# Fitting a nanobody to the strand and helix of an anti-sigma factor antagonist

An isoleucine sits in the middle of a run of glutamates on one strand of our target, an anti-sigma factor antagonist from a Thermoleophilaceae bacterium. Beside it lies a helix that presents a phenylalanine and a patch of alanines. Together, strand and helix form the site for a 123-residue nanobody.

The target sequence: MADGGMVGLEIEERDEVVIARLTGELDIAEATFTGEAIAAAVSTARLGLVVDCSKLEFIDSSGIAMLFSLARRLASRRQSMRVAADPEGPVARVLEIVEFERAAPVVAEPEAAITDIQSPPA

The starting nanobody: QVQLVESGGGLVQAGGSLRLSCAASESISSLLAMGWFRQAPGPEREFVATIFIGSGSPYYRNSVKGRFTISRDNAKNTVYLQMNNMKPEDTAVYYCAAGRKVSLFNPKGYSYWGQGTQVTVSS

Computed backbone of the complex, before any changes:
């Protein structure tokens, strides 16, 4: 049954960075499955993960918890994580309110996040 | 460019088991994911299971969790779907799919497809 309002999840890999692009609405109905799918896609041999929320229309506390859980998992494996969000959009506002940047950087452009992960620190 | 060939379909009684195989024509290590969709009489192919090649981690539709297991053998460039406790509603043509980029639930998000193998579960 195809369901309007379901979260869309597109995954690709670019030069050892996994990009997970979210669309639609991320809430309690789908947060756990979405988080597990993204975690499954990120091999421990990869540099890191970009969660691209720039087209995501809605996120609730369950979706936020999922993002924090991903950040903790990647940190424990010494992998980088970035979240991309439209600075004029509702998801960026929620990420600011919960201070998500304490867990992983939030950036405006997903391409910048990919480049940032690929540039090792000096 | 990647050719996928399914095998292992057939007739099975309700409660029985069947194992599908999907062999790829080249190394699967370059793929992000491989998985299975199925099409019963009706308009759409539905997602069954996907395995992410790098991690080996699986993801399943809810109605098959606990009954179906997807696995991979990188040395043989093959993905398997073990189907246990089969039910008549599992009757469908099963398609192997793969991609270097995937949209998890959407058949249009997978680039490579097999020809399909019929699975029929009799009561």
């Amino acid at each position: 049954m195809a369901d309007g309002g379901m979260v869309g999840l597109e995954i690709e890999e670019r030069d050892e960075v996994v990009i997970a692009r979210l669309t639609g609405e991320l809430d309690i109905a789908e947060a756990t499955f979405t988080g597990e799918a993204i975690a499954a896609a990120v091999s421990t041999a990869r540099l890191g993960l970009v969660v691209d929320c720039s087209k995501l229309e809605f996120i609730d506390s369950s979706g936020i918890a999922m993002l924090f859980s991903l950040a903790r998992r990647l940190a424990s494996r010494r992998q980088s994580m970035r979240v991309a969000a439209d600075p004029e959009g509702p998801v960026a506002r929620v990420l600011e309110i919960v201070e998500f940047e304490r867990a992983a950087p939030v950036v405006a452009e997903p391409e910048a996040a990919i480049t940032d992960i690929q540039s090792p620190p000096a | 460019q990647v050719q996928l060939v399914e095998s292992g379909g057939g007739l099975v009684q309700a409660g029985g088991s069947l194992r599908l195989s999907c062999a790829a024509s080249e190394s699967i290590s370059s793929l992000l994911a491989m998985g299975w969709f199925r099409q019963a009489p009706g308009p759409e192919r539905e997602f069954v299971a996907t395995i992410f090649i790098g991690s080996g981690s699986p993801y399943y539709r809810n109605s098959v969790k606990g009954r179906f297991t997807i696995s991979r053998d990188n040395a043989k460039n093959t993905v398997y779907l073990q189907m246990n406790n089969m039910k008549p509603e599992d009757t469908a043509v099963y398609y192997c799919a793969a991609g270097r980029k995937v949209s998890l639930f959407n058949p249009k998000g997978y680039s490579y497809w097999g020809q399909g193998t019929q699975v029929t579960v009799s009561s």

Residues are numbered sequentially along each chain, without an antibody numbering scheme. The isoleucine is target I11, and the helix carries F33, A37, A40 and A41. The nanobody's CDR1 meets the strand, CDR2 covers the helix, and CDR3 runs alongside the strand.

Every structure and every effect on binding here is computed, and none is measured. Each step edits the nanobody and compares the result with the reference, meaning the best design so far.

## The end of the helix and the edge of the strand

Step 1 is G54D, in CDR2. The glycine only grazes target S43, in the loop after the helix. Predicted binding is essentially unchanged, and the starting design remains the reference. The aspartate forms a hydrogen bond with S43 and a salt bridge with target R46. Such pairs at the rim probably earn little, because water already satisfies these groups well.

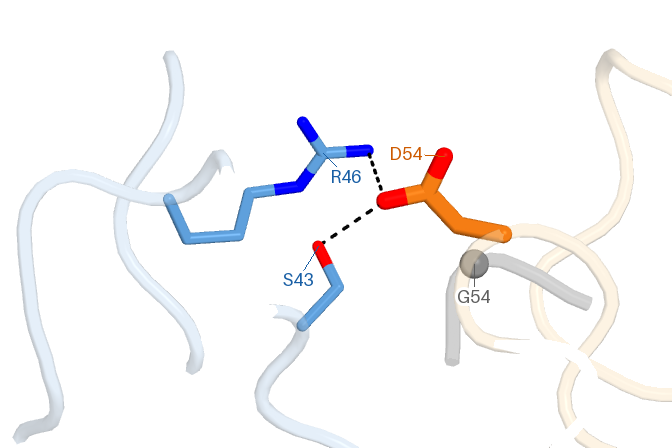
G54D near target S43 and R46, with the old side chain in gray, the new one in orange and target residues in blue. Only one of the repeated predictions is pictured each time, with dashes for its possible hydrogen bonds; some don't hold up in repeat predictions, and the text doesn't count them.

Step 2, V102S, moves to CDR3, where the valine's backbone hydrogen-bonds to the backbone of target I11. The modelled interface deteriorates sharply, and the edit is dropped. The nanobody no longer has a reliable placement on the target. Serine has the same backbone atoms, but valine's branched, nonpolar side chain favors an extended conformation and may hold the loop ready for pairing.

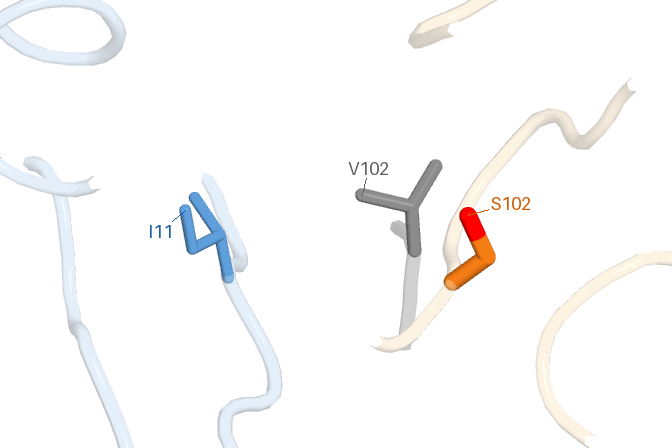
V102S beside target I11.

In step 3, F52Y adds a hydroxyl to a CDR2 ring that rests against target I11, A40 and A41. This is predicted to diminish binding severely, so the phenylalanine stays. No convincing complex emerges with tyrosine. The likely trouble is that a nonpolar patch offers the hydroxyl little room and no good partner.

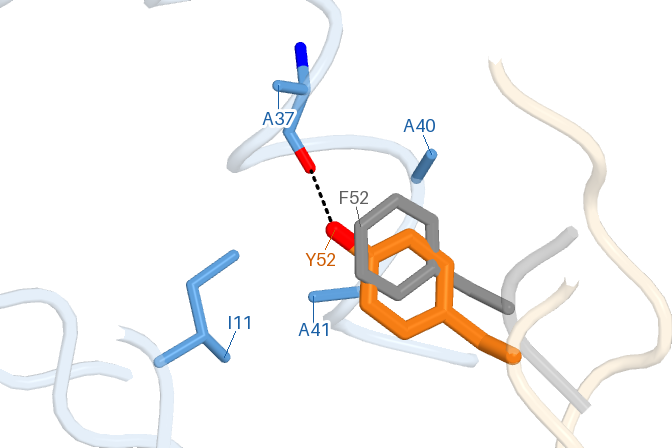
F52Y among target I11, A37, A40 and A41.

Step 4 tries S55T. This CDR2 serine donates a hydrogen bond to the backbone of target A40 and leans on S43. The modelled interface holds steady, and the reference keeps its serine. Threonine preserves both interactions, which suggests that the hydroxyl does the work and the extra methyl is simply tolerated.

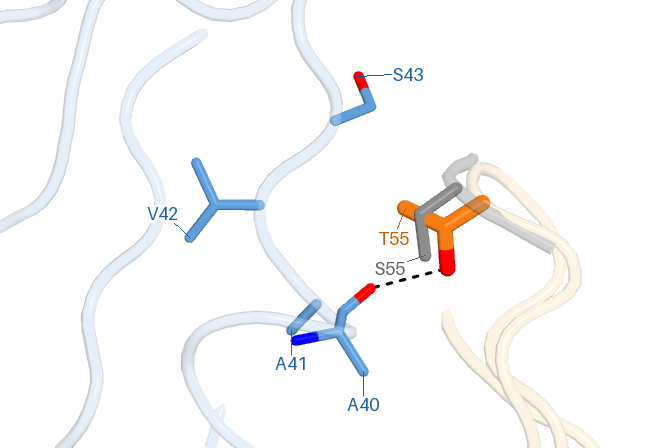
S55T next to target A40, A41, V42 and S43.

Step 5 is L32W, at a CDR1 leucine lying against target I11 and E12. Predicted binding is far weaker, and the edit is set aside. With the binding arrangement now uncertain, there are no new contacts to trust. A rigid indole may be too large to fit against the strand.

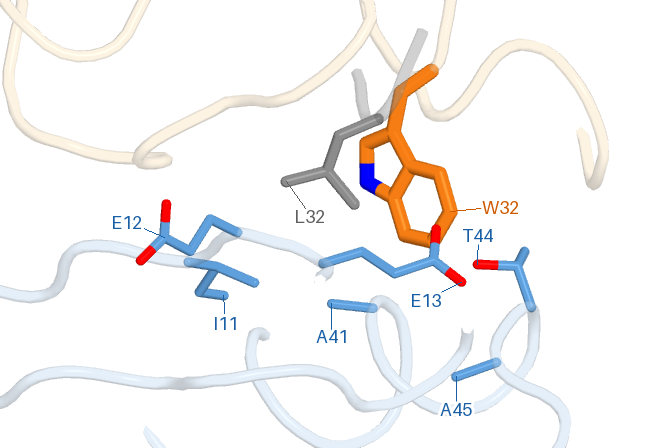
L32W with target I11, E12, E13, A41, T44 and A45.

Step 6, K101G, removes a CDR3 lysine that lies along target E10 and E12 and forms salt bridges with them, while also sitting near the like-charged R21. The modelled interface deteriorates badly, so the lysine is retained. The glycine version finds no dependable docking position. It gives up charge and packing while making the loop more flexible, and any of these could be responsible.

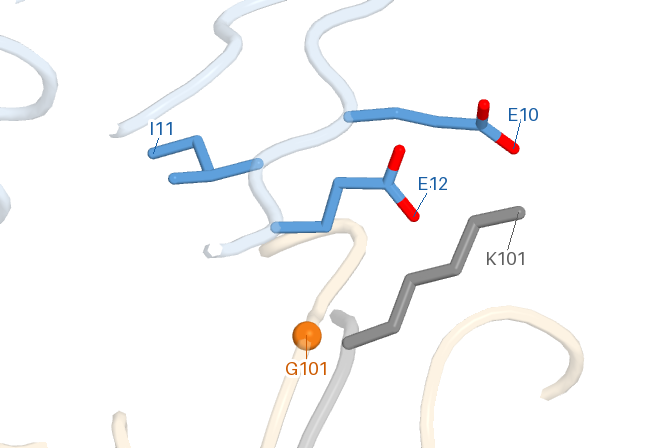
K101G opposite target E10, I11 and E12.

## The helix face and the loops along the strand

Step 7 is Y59I. The tyrosine, in CDR2, lies on target F33 and A37. Predicted binding is much stronger, and this design becomes the reference. Isoleucine keeps those contacts and also reaches A40. A compact aliphatic side chain plausibly settles onto the flat, alanine-rich face more easily than a long phenol. Elsewhere, binder K101 loses its salt bridge with E10 and its closeness to R21, so the adjustment extends beyond the edited residue.

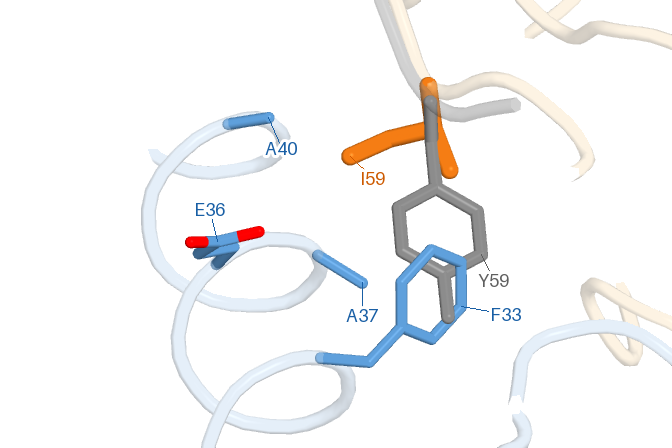
Y59I against target F33, E36, A37 and A40.

Step 8, V102A, trims the valine whose backbone pairs with target I11. The edit is predicted to diminish binding greatly and is not kept. The bond to I11 survives, but binder L104 loses its backbone bond to target L9 and touches A37, while binder S103 bonds to the L9 backbone instead. As with serine, removing valine's branches seems to unsettle the way CDR3 lines up with the strand.

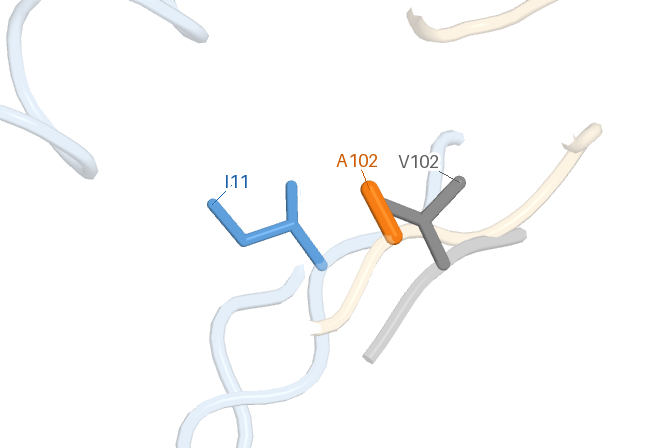
V102A beside target I11.

Step 9 combines L104I+F105Y in CDR3. The leucine makes a backbone hydrogen bond with target L9, and the phenylalanine sits against F33. Predicted binding is weaker, leaving the reference as it was. I104 touches target I11 but lacks the bond to L9, while Y105 keeps F33 and adds contact with target D3. The lost backbone pairing is a plausible cost, though the two edits cannot be judged separately.

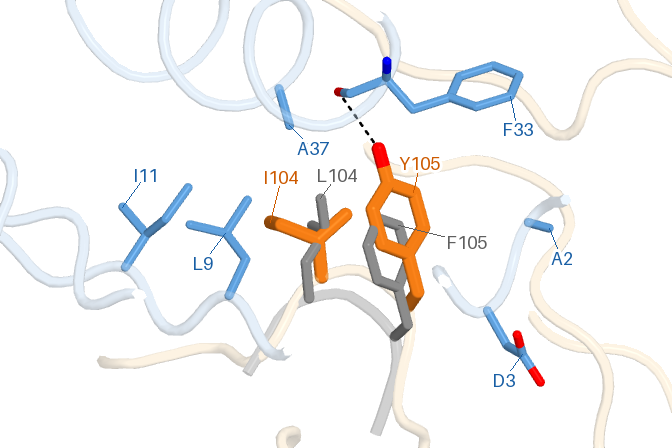
L104I+F105Y with target A2, D3, L9, I11, F33 and A37.

Step 10 is L32Y, again replacing the leucine that meets target I11 and E12. The modelled interface deteriorates steeply, and the edit is discarded. Like tryptophan, tyrosine leaves the nanobody without a well-defined position. Two different aromatics giving the same result points to a shortage of space.

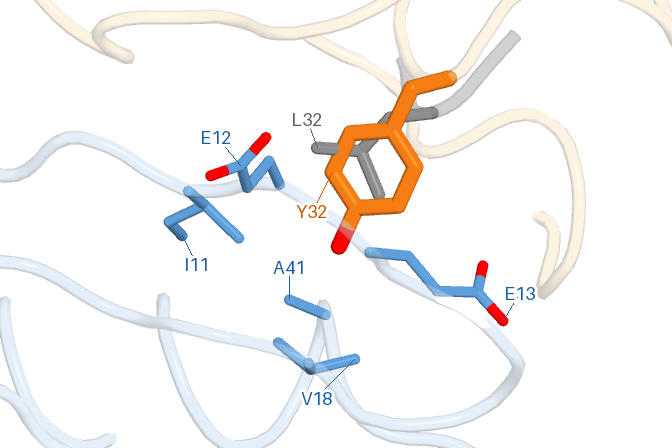
L32Y with target I11, E12, E13, V18 and A41.

Step 11 tries L104V alone, at the leucine whose backbone pairs with target L9. It is predicted to boost binding, and it joins Y59I in the reference. Valine keeps the backbone bond and adds packing against L9 and I11. Its short, branched shape probably suits close strand pairing. Isoleucine is also branched, so size may matter too, although I104 appears only together with F105Y.

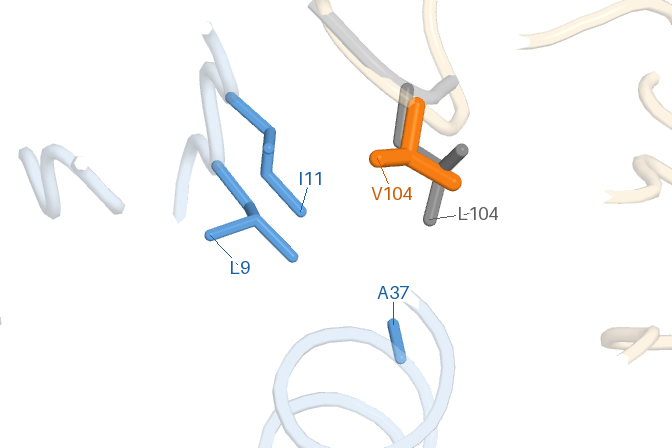
L104V near target L9, I11 and A37.

## The margins of the interface

Step 12, K108E, reverses the charge of a CDR3 residue that has no lasting contact with the target. Predicted binding stays about the same, and the lysine remains. The glutamate makes no persistent contact either. Although the target strand is acidic, this position seems too distant for its charge to matter much.

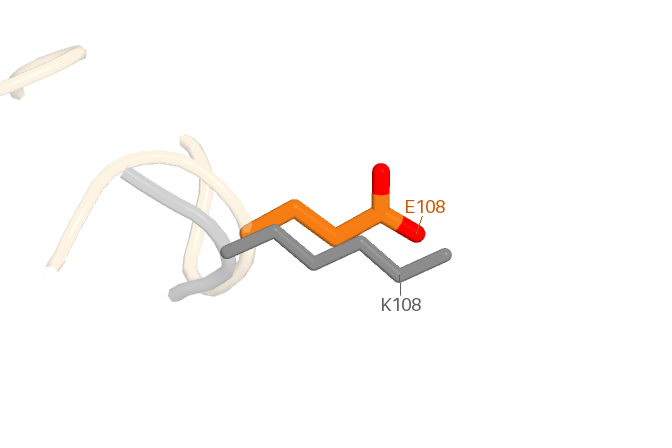
K108E, with no target residue near enough to be drawn.

Step 13 is P58F, at a CDR2 proline that just brushes target A40. The modelled interface deteriorates markedly, so the proline stays. The phenylalanine hardly reaches A40 either, and binder F105 picks up contact with L9. These contacts do not explain the loss. Proline restricts the backbone, and it may help position its neighbors S57 and I59.

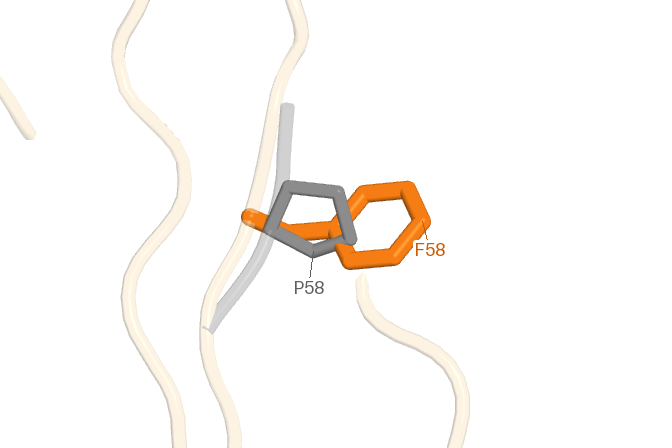
P58F, shown without target residues because none lies close enough.

## Across the strand and helix

Step 14, F52M, replaces the ring that spans target I11, A40 and A41. Predicted binding is much weaker, and the edit is not carried forward. Methionine keeps the alanines but loses I11. Binder K101 gains a salt bridge with E12, and I59 loses a contact with target E36. A flexible, slender chain apparently cannot connect helix and strand as the ring does.

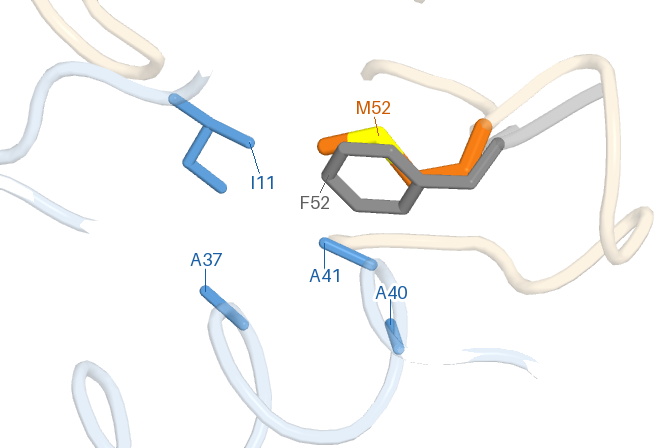
F52M among target I11, A37, A40 and A41.

Step 15 is S55L, at the serine that bonds to the A40 backbone and touches S43. The edit is predicted to diminish binding substantially, and the reference stands. Leucine still touches S43, but its side chain cannot make the hydrogen bond. Binder S57 bonds to the A40 backbone instead and F105 reaches L9, without making up the loss. Since threonine is tolerated, this position seems to need a small hydroxyl-bearing residue.

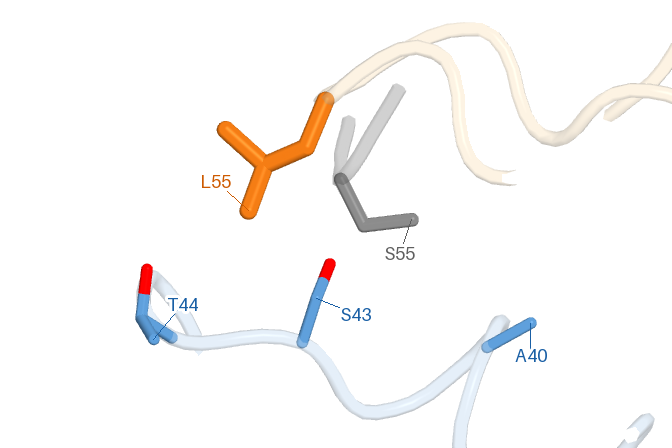
S55L next to target A40, S43 and T44.

Step 16 pairs L32V with Y110W, giving L32V+Y110W. In the current reference the leucine rests on target I11, and the CDR3 tyrosine has no stable target contact. The modelled interface improves, and both edits enter the reference. V32 touches I11, E12 and E13, while W110 stays clear of the target. Binder F105 gains L9, as I59 loses E36 and V104 loses I11. A smaller residue at 32 may let CDR1 sit closer to the strand, consistent with the results for aromatics. However, W110 could act by shaping CDR3, so neither edit can take the credit alone.

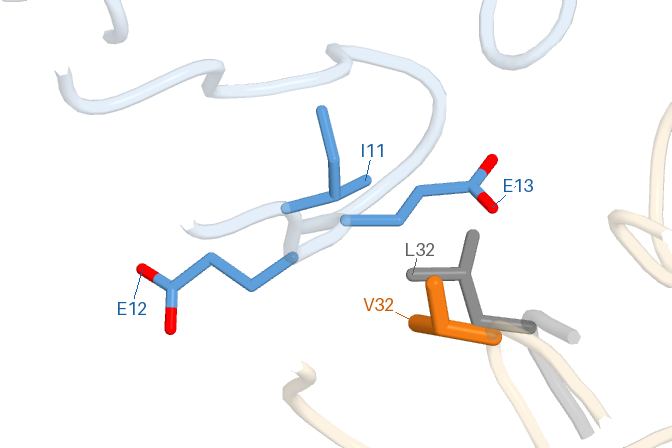
L32V against target I11, E12 and E13.

Step 17, F52L, puts leucine in place of the ring on target I11, A40 and A41. Predicted binding is far weaker, and phenylalanine is kept. Like methionine, leucine holds the alanines and misses I11. Binder S55 and F105 also lose contact with S43 and L9 respectively, while I59 gains F33 and K101 returns to its E10 salt bridge, near R21. Taken with the tyrosine result, this suggests the site needs a ring's reach without a polar tip.

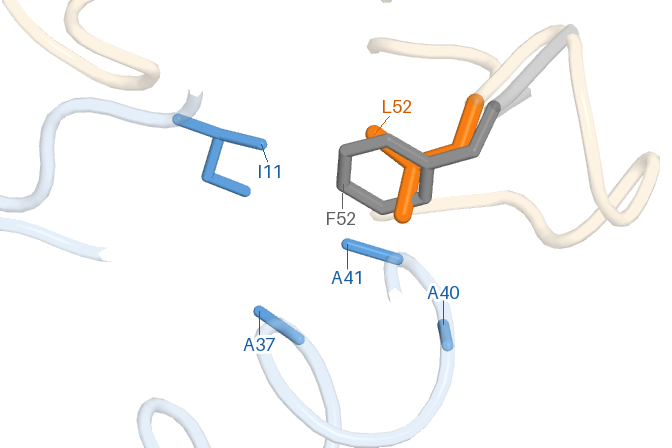
F52L among target I11, A37, A40 and A41.

Step 18 is S57G+V102T. The CDR2 serine sits against target A40, and the valine pairs with the I11 backbone. The modelled interface deteriorates strongly, so neither edit is adopted. Glycine only skims A40, threonine keeps the backbone bond, and binder I59 gains contact with F33 and E36. Threonine has valine's shape but is more polar, which could be costly here. Lost packing or added flexibility at 57 could equally be the cause.

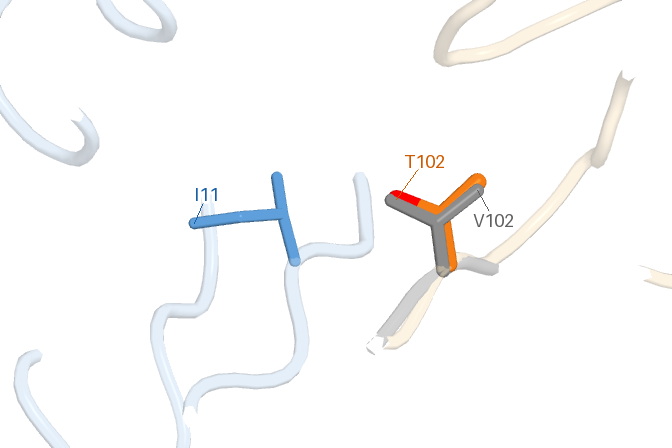
V102T beside target I11.

## What the target wants

The best design is the reference from step 16, carrying L32V+Y59I+L104V+Y110W. Its predicted binding is much stronger than that of the start, and its interface is modelled with confidence.

The final nanobody: QVQLVESGGGLVQAGGSLRLSCAASESISSLVAMGWFRQAPGPEREFVATIFIGSGSPIYRNSVKGRFTISRDNAKNTVYLQMNNMKPEDTAVYYCAAGRKVSVFNPKGWSYWGQGTQVTVSS

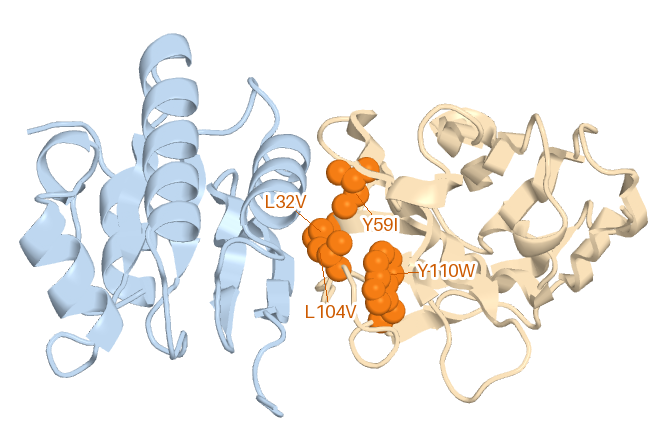
The final complex, with the target in pale blue, the nanobody in pale orange and side chains that differ from the start as orange spheres.

Along the strand, the predictions favor backbone pairing with target I11 and L9, supplied by valines at binder positions 102 and 104. They favor keeping K101 against the acidic E10 and E12, although its salt bridges come and go and the final design shows only packing. Position 32 does best with a modest aliphatic residue, with the caveat that valine appears only alongside W110.

On the helix, the predictions favor F52 to link I11 with A40 and A41, and a compact isoleucine at 59 over A37. Serine or threonine at 55 supplies the hydrogen bond to the A40 backbone. In the final model, binder S57 also rests on A40, while F105 and framework residue F47 meet target F33.

The changes to avoid, by these predictions, are large aromatics at 32, a polar tip or a loss of reach at 52, leucine at 55, and shrinking V102 or stripping K101 to glycine. P58 is worth preserving despite its minimal contact. Charge edits at 54 and 108 offer no clear predicted benefit. The modelled site mainly rewards well-aligned backbone hydrogen bonds surrounded by nonpolar side chains of just the size that fits.